Editing a nanobody against a PTS EIIA domain

The target was a PTS EIIA type-2 domain-containing protein from Leptotrichiaceae: MFQKEDIYLDVDAKNYIELFEKMAKVFKEKRYVKETYLKSVLEREKKYPTGFEFDGYNIGLPHTDAEHISVQKIILIRLKNEIEYREVVTNKKIPIKIFIMLLIKNGEDQTTILGKLIEIIGEKEFYRKVSEAKKVEDLKELYE

The starting binder was a 112-residue nanobody: EVQLVESGGGLVQAGGSLRLSCVASGIFYGLFMMAWYRQPPGNERDWVATIVGRRAKYADSVKGRFTVSRDNAKNTLYLQMNSLEPEDTATYYCWDIFNGIWGQGTLVTVSS

Modelled complex:
């Protein structure tokens, strides 16, 4: 599901705009995204928030249209500190520290990947392991 | 192309039940991140229910009366609506959260 190089721990961002700017720069340097990605994902998040409440924890799932994506990637990000985010359907303010930025292209294997991802992140054990990790290698079961 | 088509709306007396369907065609993500909304006459769309993976959530106004479910083999999202009230009168839309795609809507009218 995940690649080791696509796991980022202790990312410093004050708000989701700063987070998206930082990560869009990384994705652009790695050629994962097109020049249009940053503007698109910011506009998408503003219009349709991606904060998801699970049982006792929250995860952000920022994404945008496939036309802005060059390489399909699932990016796991833990921030240093929680930031204010918006819940997907109620638009209420929720704190989020763990984000999965979805760089998804259209295709048949997307159905399998997204379905498996949703099952994984719905488990409290996933959130606990990511929250407690000291270094990326503590999460080797996610990328091996 | 991904399309969502709702059906099952109609006229029903208060206290009655309806089951709405949302059939998805051209699905490439499955129905893992879906929601139901409704738009009462002359008002904005209000959130009704969400299903993400196996977890369903409901607006307070419909809890205990409405149930969302999914049949991935048929690419169909359902909304079971029981104990309907006149305030439930609205056009009901399904929404693919991941793709940002709305269905065309199906009208539910609850008469007193």
């Amino acid at each position: 599901m995940f690649q080791k190089e696509d796991i980022y721990l202790d990312v410093d961002a004050k708000n989701y705009i700063e987070l998206f700017e930082k990560m869009a720069k990384v994705f652009k340097e790695k050629r994962y995204v097109k020049e249009t990605y940053l503007k698109s994902v910011l506009e998408r998040e503003k219009k349709y928030p991606t904060g998801f409440e699970f049982d006792g924890y929250n995860i952000g799932l920022p994404h945008t249209d496939a036309e802005h994506i060059s390489v399909q990637k699932i990016i796991l990000i833990r921030l240093k500190n929680e930031i204010e985010y918006r819940e997907v359907v109620t638009n209420k303010k929720i704190p989020i520290k763990i984000f999965i930025m979805l760089l998804i292209k259209n295709g048949e294997d997307q159905t399998t990947i997204l379905g498996k991802l949703i099952e994984i992140i719905g488990e409290k054990e996933f959130y606990r392991k990511v929250s407690e990790a000291k270094k990326v290698e503590d999460l080797k079961e996610l990328y091996e | 192309e991904v399309q969502l088509v709702e059906s099952g709306g109609g006229l029903v007396q208060a206290g009655g039940s309806l089951r709405l369907s949302c059939v998805a065609s051209g699905i490439f993500y499955g129905l893992f991140m879906m929601a139901w909304y409704r738009q009462p006459p002359g008002n904005e769309r209000d959130w009704v229910a969400t299903i993400v993976g196996r977890r369903a959530k409901y607006a307070d106004s419909v809890k205990g009366r409405f149930t969302v479910s999914r049949d991935n083999a048929k690419n169909t999202l359902y909304l079971q609506m029981n104990s309907l009230e006149p305030e439930d009168t609205a056009t009901y839309y399904c929404w693919d959260i991941f793709n940002g795609i709305w269905g065309q809507g199906t009208l539910v009218t609850v008469s007193s």

The site combined a hydrophobic patch, including target F52, L114 and I118, with polar neighbours such as R44, E53, H63 and T111. Binder CDR1 lay along the helical stretch around target L114, CDR2 formed salt bridges to target E53 and E119, and CDR3 reached target R44, Y48 and H63. Residues are numbered sequentially along each chain, not by an antibody scheme. All structures and outcomes here came from computation, not experiment.

In round 1, the I27N+F28A+F98N variant was predicted to lose a great deal of affinity. Binder F98 had nestled among target H63, L102, I104 and L114, while the binder's F28 backbone hydrogen-bonded to target T111. The variant could not be placed reliably, so its contacts are unknown, though a small polar asparagine seems a poor substitute for that ring.

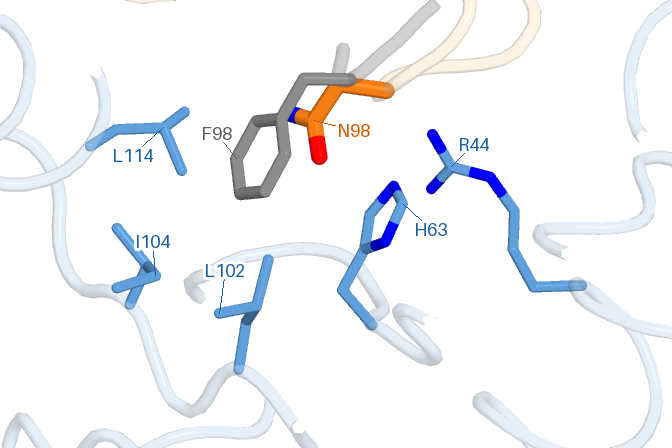
F98N beside target H63, L102, I104 and L114, with the old side chain gray, the new one orange and target residues blue. Throughout, dashed lines are the polar contacts of just the one model drawn; some don't hold up in repeat predictions, and the text doesn't count them.

Round 2 tried Y29T+F32N+G53S+F98L, and computed scoring placed it far below the running best, still the starting design. Binder L98 kept the backbone hydrogen bonds to target R44 and H63 but no longer reached L102, I104 or L114. Binder T29 also lacked the old bond to target T111. Hydrophobicity alone may be insufficient at binder position 98, although the other edits could share the blame.

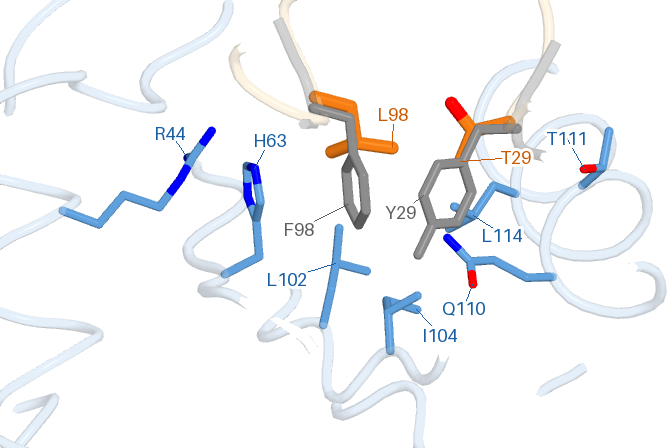
F98L and Y29T near target H63, L102, T111 and L114.

With T50N+G53T+R54E+I97V in round 3, the modelled grip loosened sharply. Binder N50 and T53 settled against target V89 and I118, respectively, but reversing the charge of binder R54 removed its salt bridge to target E119. Binder V97 also lacked the backbone bond to target R44. The lost polar links plausibly outweighed the added contact.

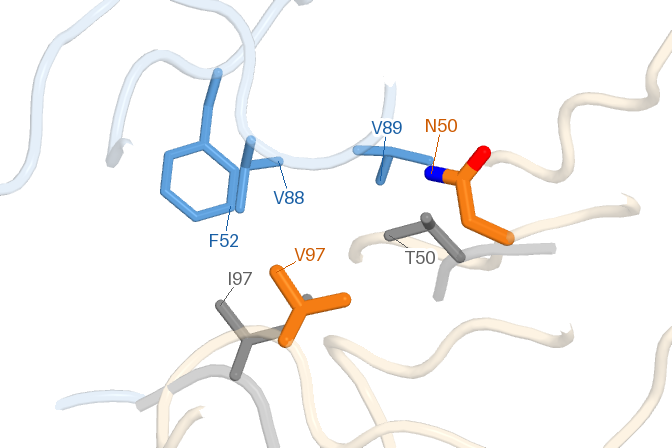
I97V and T50N with target F52, V88 and V89.

The F28T+M33K variant of round 4 was expected to bind far less tightly than the running best. Binder M33 had rested against target F52, L114 and I118, where a lysine would have no acidic partner to offset burying its charge. That explanation is an inference, since no dependable model of the complex emerged.

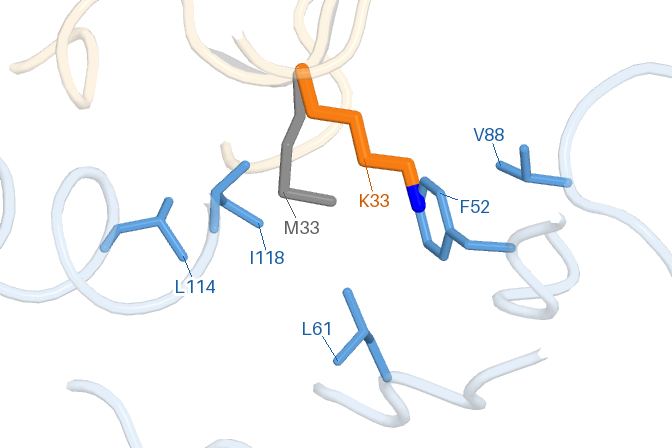
M33K, with the variant laid onto the earlier design's pose, among target F52, L114 and I118.

In round 5, M33I+V52I+R55Q+G100D lost predicted affinity. Binder I52 and Q55 both reached target F54, and binder D100 met target Y48. However, the shorter, branched I33 gave up target L114, and binder I97 shifted from target F52 to V88. The new contacts apparently did not compensate for those changes at the hydrophobic patch.

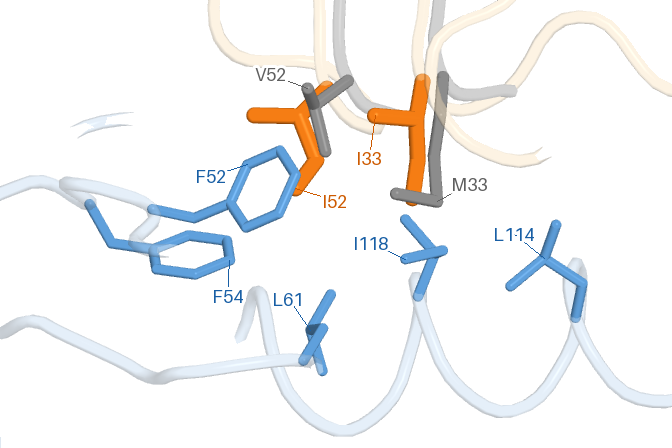
M33I and V52I beside target F52, F54, L114 and I118.

Round 6 tried F28T+Y29S+G100P, and computed scoring placed it above the running best. Binder G100 had only grazed target R44, whereas proline leaned on both R44 and Y48 and may also have stiffened the loop. The binder's T28 backbone hydrogen-bonded to target Q110 and T111, although S29 surrendered the tyrosine's firmer contacts. All three edits were carried forward. Since F28T was acceptable here, M33K became the likelier culprit in round 4.

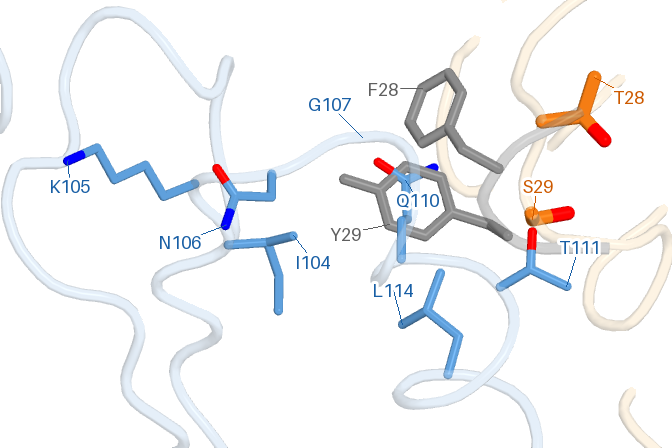
Y29S and F28T near target G107, Q110, T111 and L114.

With R55I+N99S in round 7, the modelled grip neither tightened nor loosened appreciably. Binder I55 still lay against target F54 but lacked the arginine's hydrogen bond to the target's G122 backbone, suggesting that this bond was dispensable. Binder position 99 only skimmed the target before and after. Neither edit was kept.

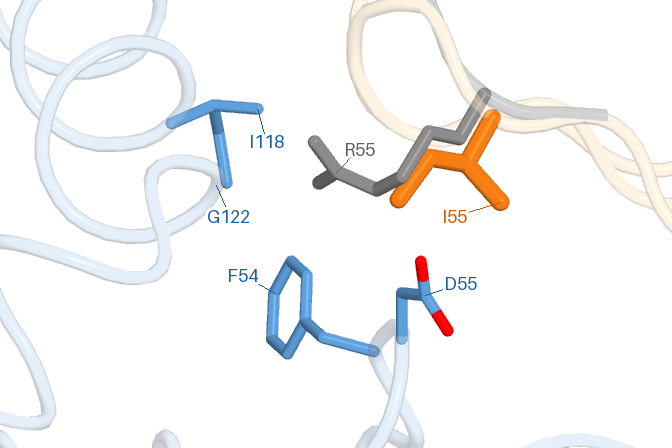
R55I with target F54, D55, I118 and G122.

The I27L+V52A+G53S variant of round 8 was expected to bind less tightly than the running best. Binder V52 had spanned target F52 and I118, while alanine merely brushed I118, and binder L27 lost the isoleucine's contact with target G107. Binder S53 gained contact with target I118, but probably too little to make up the difference.

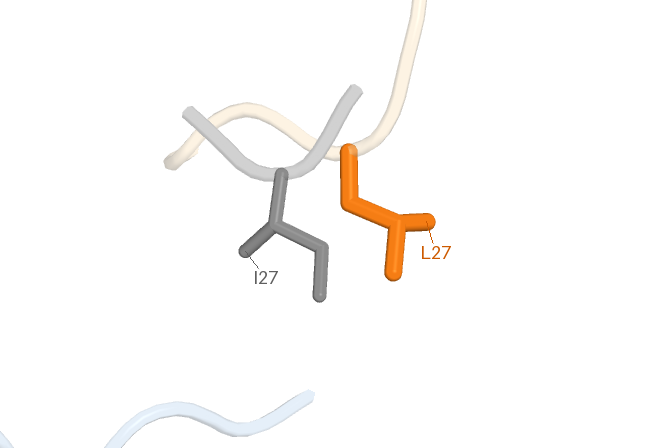
I27L, with the old binder laid onto the new pose and no target residue close enough to draw.

In round 9, V52I+W95V+F98Y+P100N roughly kept its predicted affinity and was not adopted. Binder Y98 reproduced the phenylalanine's contacts, and binder I52 added target F54. Shrinking binder W95 removed its contact with target Y48, while binder N100 hydrogen-bonded to that tyrosine but let go of target R44. Gains and losses may have cancelled.

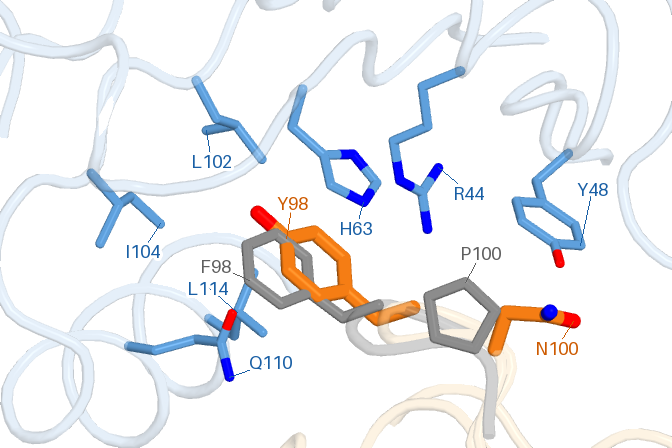
F98Y and P100N among target R44, Y48, H63 and L114.

Round 10 tried S29Y+G53L+P100Y, and computed scoring placed it far below the running best. Binder Y100 kept contact with target R44 and Y48 and added a hydrogen bond, while binder Y29 made only glancing contact. Binder L53 reached target G122, but its neighbours suffered: V52 left target I118, and R55 lost its bond to target G122. Replacing the glycine may have distorted CDR2.

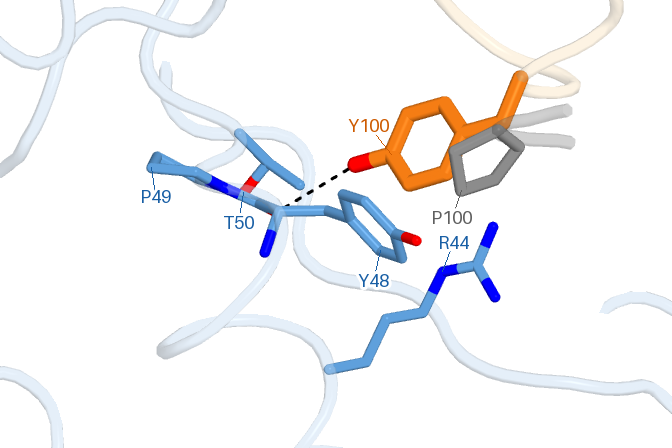
P100Y beside target R44, Y48, P49 and T50.

With S29T+F98S in round 11, the modelled grip loosened greatly. Binder position 29 hardly engaged the target either way. Binder S98, however, lost all of the ring's contact with target H63, L102, Q110 and L114, retaining just a backbone bond to H63. That pointed to the missing ring as the probable cause.

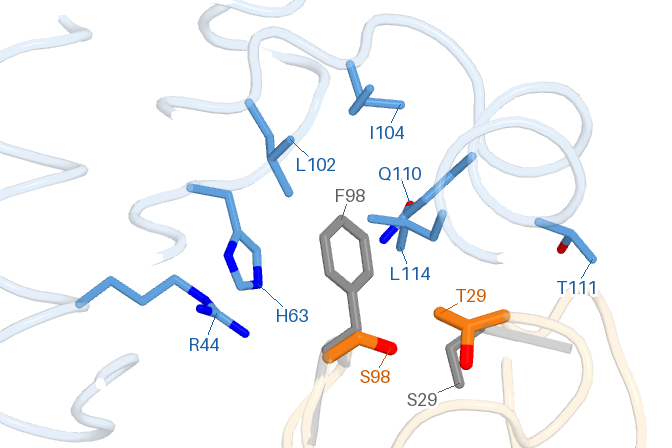
F98S and S29T near target H63, L102, Q110 and L114.

The T50S+V52L+I97P+P100N variant of round 12 was expected to bind much less tightly than the running best. Binder P97 lost the isoleucine's contact with target F52, and binder N100 lost the proline's with target R44. Yet binder S50 gained target V89, binder L52 gained target F54, and new hydrogen bonds appeared. The contacts do not readily explain so large a drop.

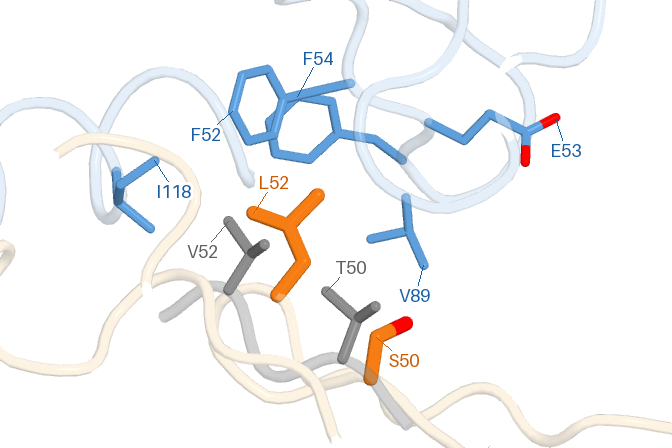
V52L and T50S with target F52, F54, V89 and I118.

In round 13, I27P+F32Y+P100S was predicted to keep about the same affinity, so the running best stood. Binder Y32 covered target G115 as phenylalanine had, while binder P27 lost touch with target G107. Binder S100 stayed against target Y48 and hydrogen-bonded to R44, suggesting that a small polar residue could stand in for the proline.

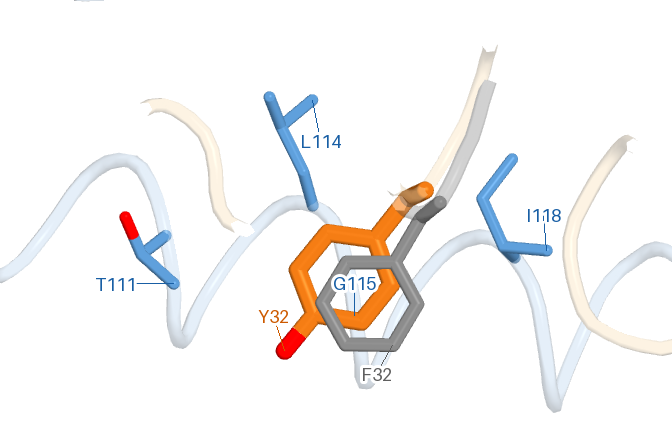
F32Y beside target T111, L114, G115 and I118.

Round 14 tried V52W+R55G+F98N+P100E, and computed scoring placed it far below the running best. No trustworthy binding arrangement was found. As in round 1, asparagine replaced the binder ring that had touched target H63 and L114, though crowding by tryptophan near target F52, or either remaining edit, could also have contributed.

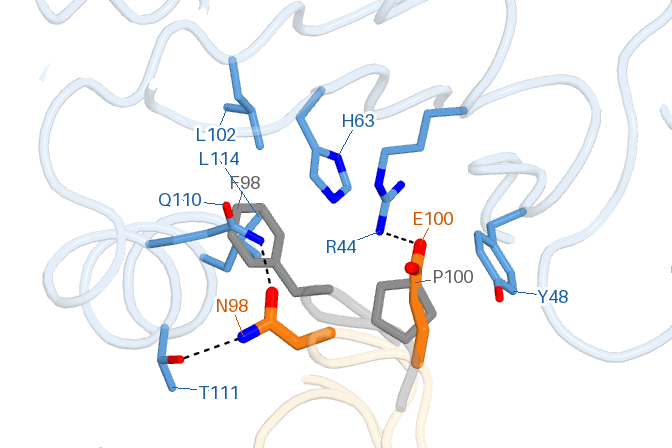
F98N and P100E near target R44, Y48, H63 and L114.

With F98Y+N99D in round 15, the modelled grip tightened, and both edits were carried forward. Binder Y98 kept its backbone bonds to target R44 and H63 and its ring against H63 and L114, but lost contact with L102 and Q110. Binder N99 had only brushed the target, and D99 sat near target D65, normally an unfavorable pairing of like charges. These contacts do not account for the gain.

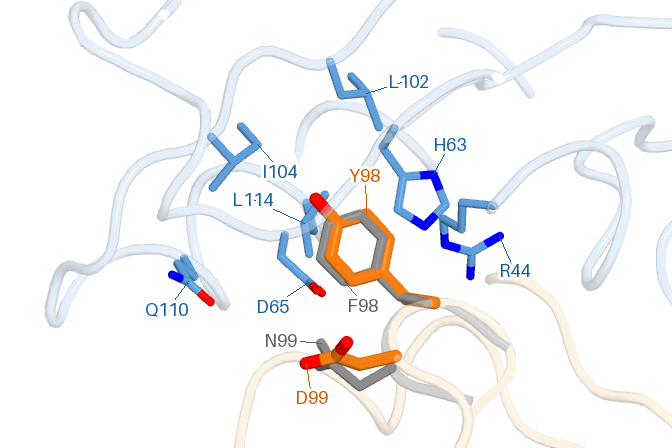
F98Y and N99D among target R44, H63, D65 and L114.

The T28R+F32Y+R55H+A56T variant of round 16 was expected to bind more tightly than the running best. Binder R28 kept the backbone bond to target T111, and its greater length let it lie along target Q110 and hydrogen-bond to the T64 backbone. Binder R55 had by now become loosely engaged, whereas histidine fitted against target F54 and G122 and bonded to the latter's backbone. Binder Y32 stayed on target G115, and binder T56 made no lasting contact. R28 and H55 were plausible contributors, but neither was tested alone. All four edits were kept.

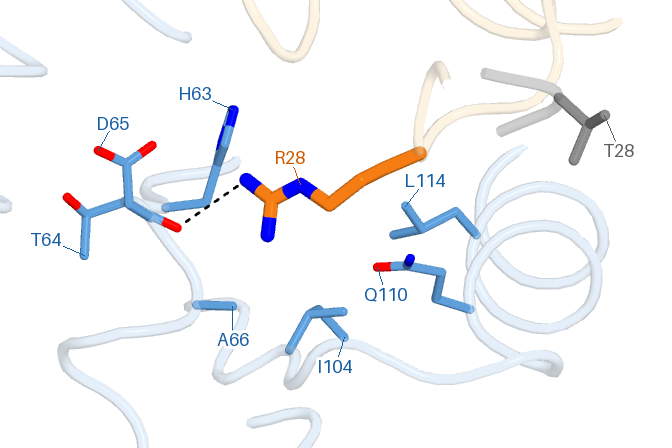
T28R, with the old binder laid onto the new pose, near target T64, D65 and Q110.

In round 17, S29P+M33Y lost predicted affinity. Both new binder residues gained contact with target L114, and Y33 hydrogen-bonded to its backbone. Meanwhile, binder R28 lost its hold on target T64 and Q110. A rigid proline next door, or the bulkier ring further along, may have shifted CDR1 so that local gains came at a cost elsewhere.

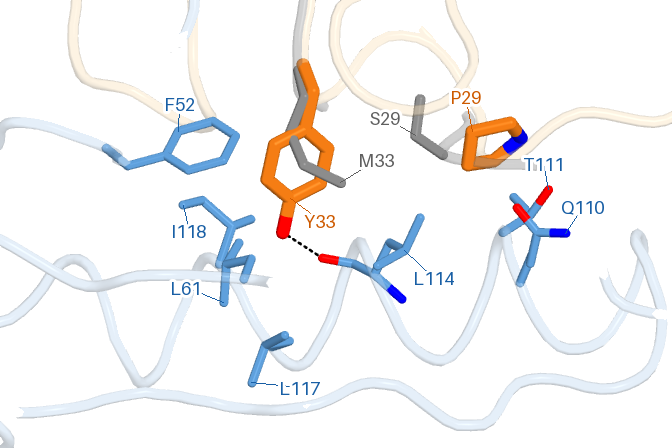
M33Y and S29P beside target F52, Q110, L114 and I118.

The best design overall came from round 16 and was predicted to bind far better than the start, from which it differed by F28R+Y29S+F32Y+R55H+A56T+F98Y+N99D+G100P. Its sequence was: EVQLVESGGGLVQAGGSLRLSCVASGIRSGLYMMAWYRQPPGNERDWVATIVGRHTKYADSVKGRFTVSRDNAKNTLYLQMNSLEPEDTATYYCWDIYDPIWGQGTLVTVSS

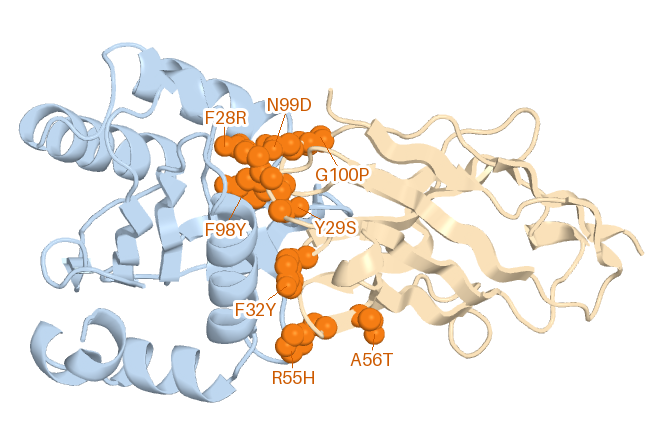
The whole final complex, with the target pale blue, the binder pale orange and side chains that differ from the start as orange spheres.

Because edits always came in groups, the lessons for single positions are inferences. Most consistently, the predictions favored an aromatic ring at binder position 98, phenylalanine or tyrosine, set against target H63, L102 and L114. They also favored moderately sized hydrophobic side chains around target F52, supplied by binder M33, V52 and I97. In the confidently modelled final complex, binder W47 covered target V89 and T90, while the positive binder residues R54 and K57 paired with target glutamates.

Around that core, the predictions favored designs with arginine at binder position 28 and histidine at 55, both reaching the target's backbone, and proline at 100 against target Y48, where serine or asparagine could also be tolerated. They disfavored every variant that removed the binder's ring at 98, replaced M33, G53 or I97, reversed the charge at 54, or put an acidic residue at 100, even when new contacts formed elsewhere.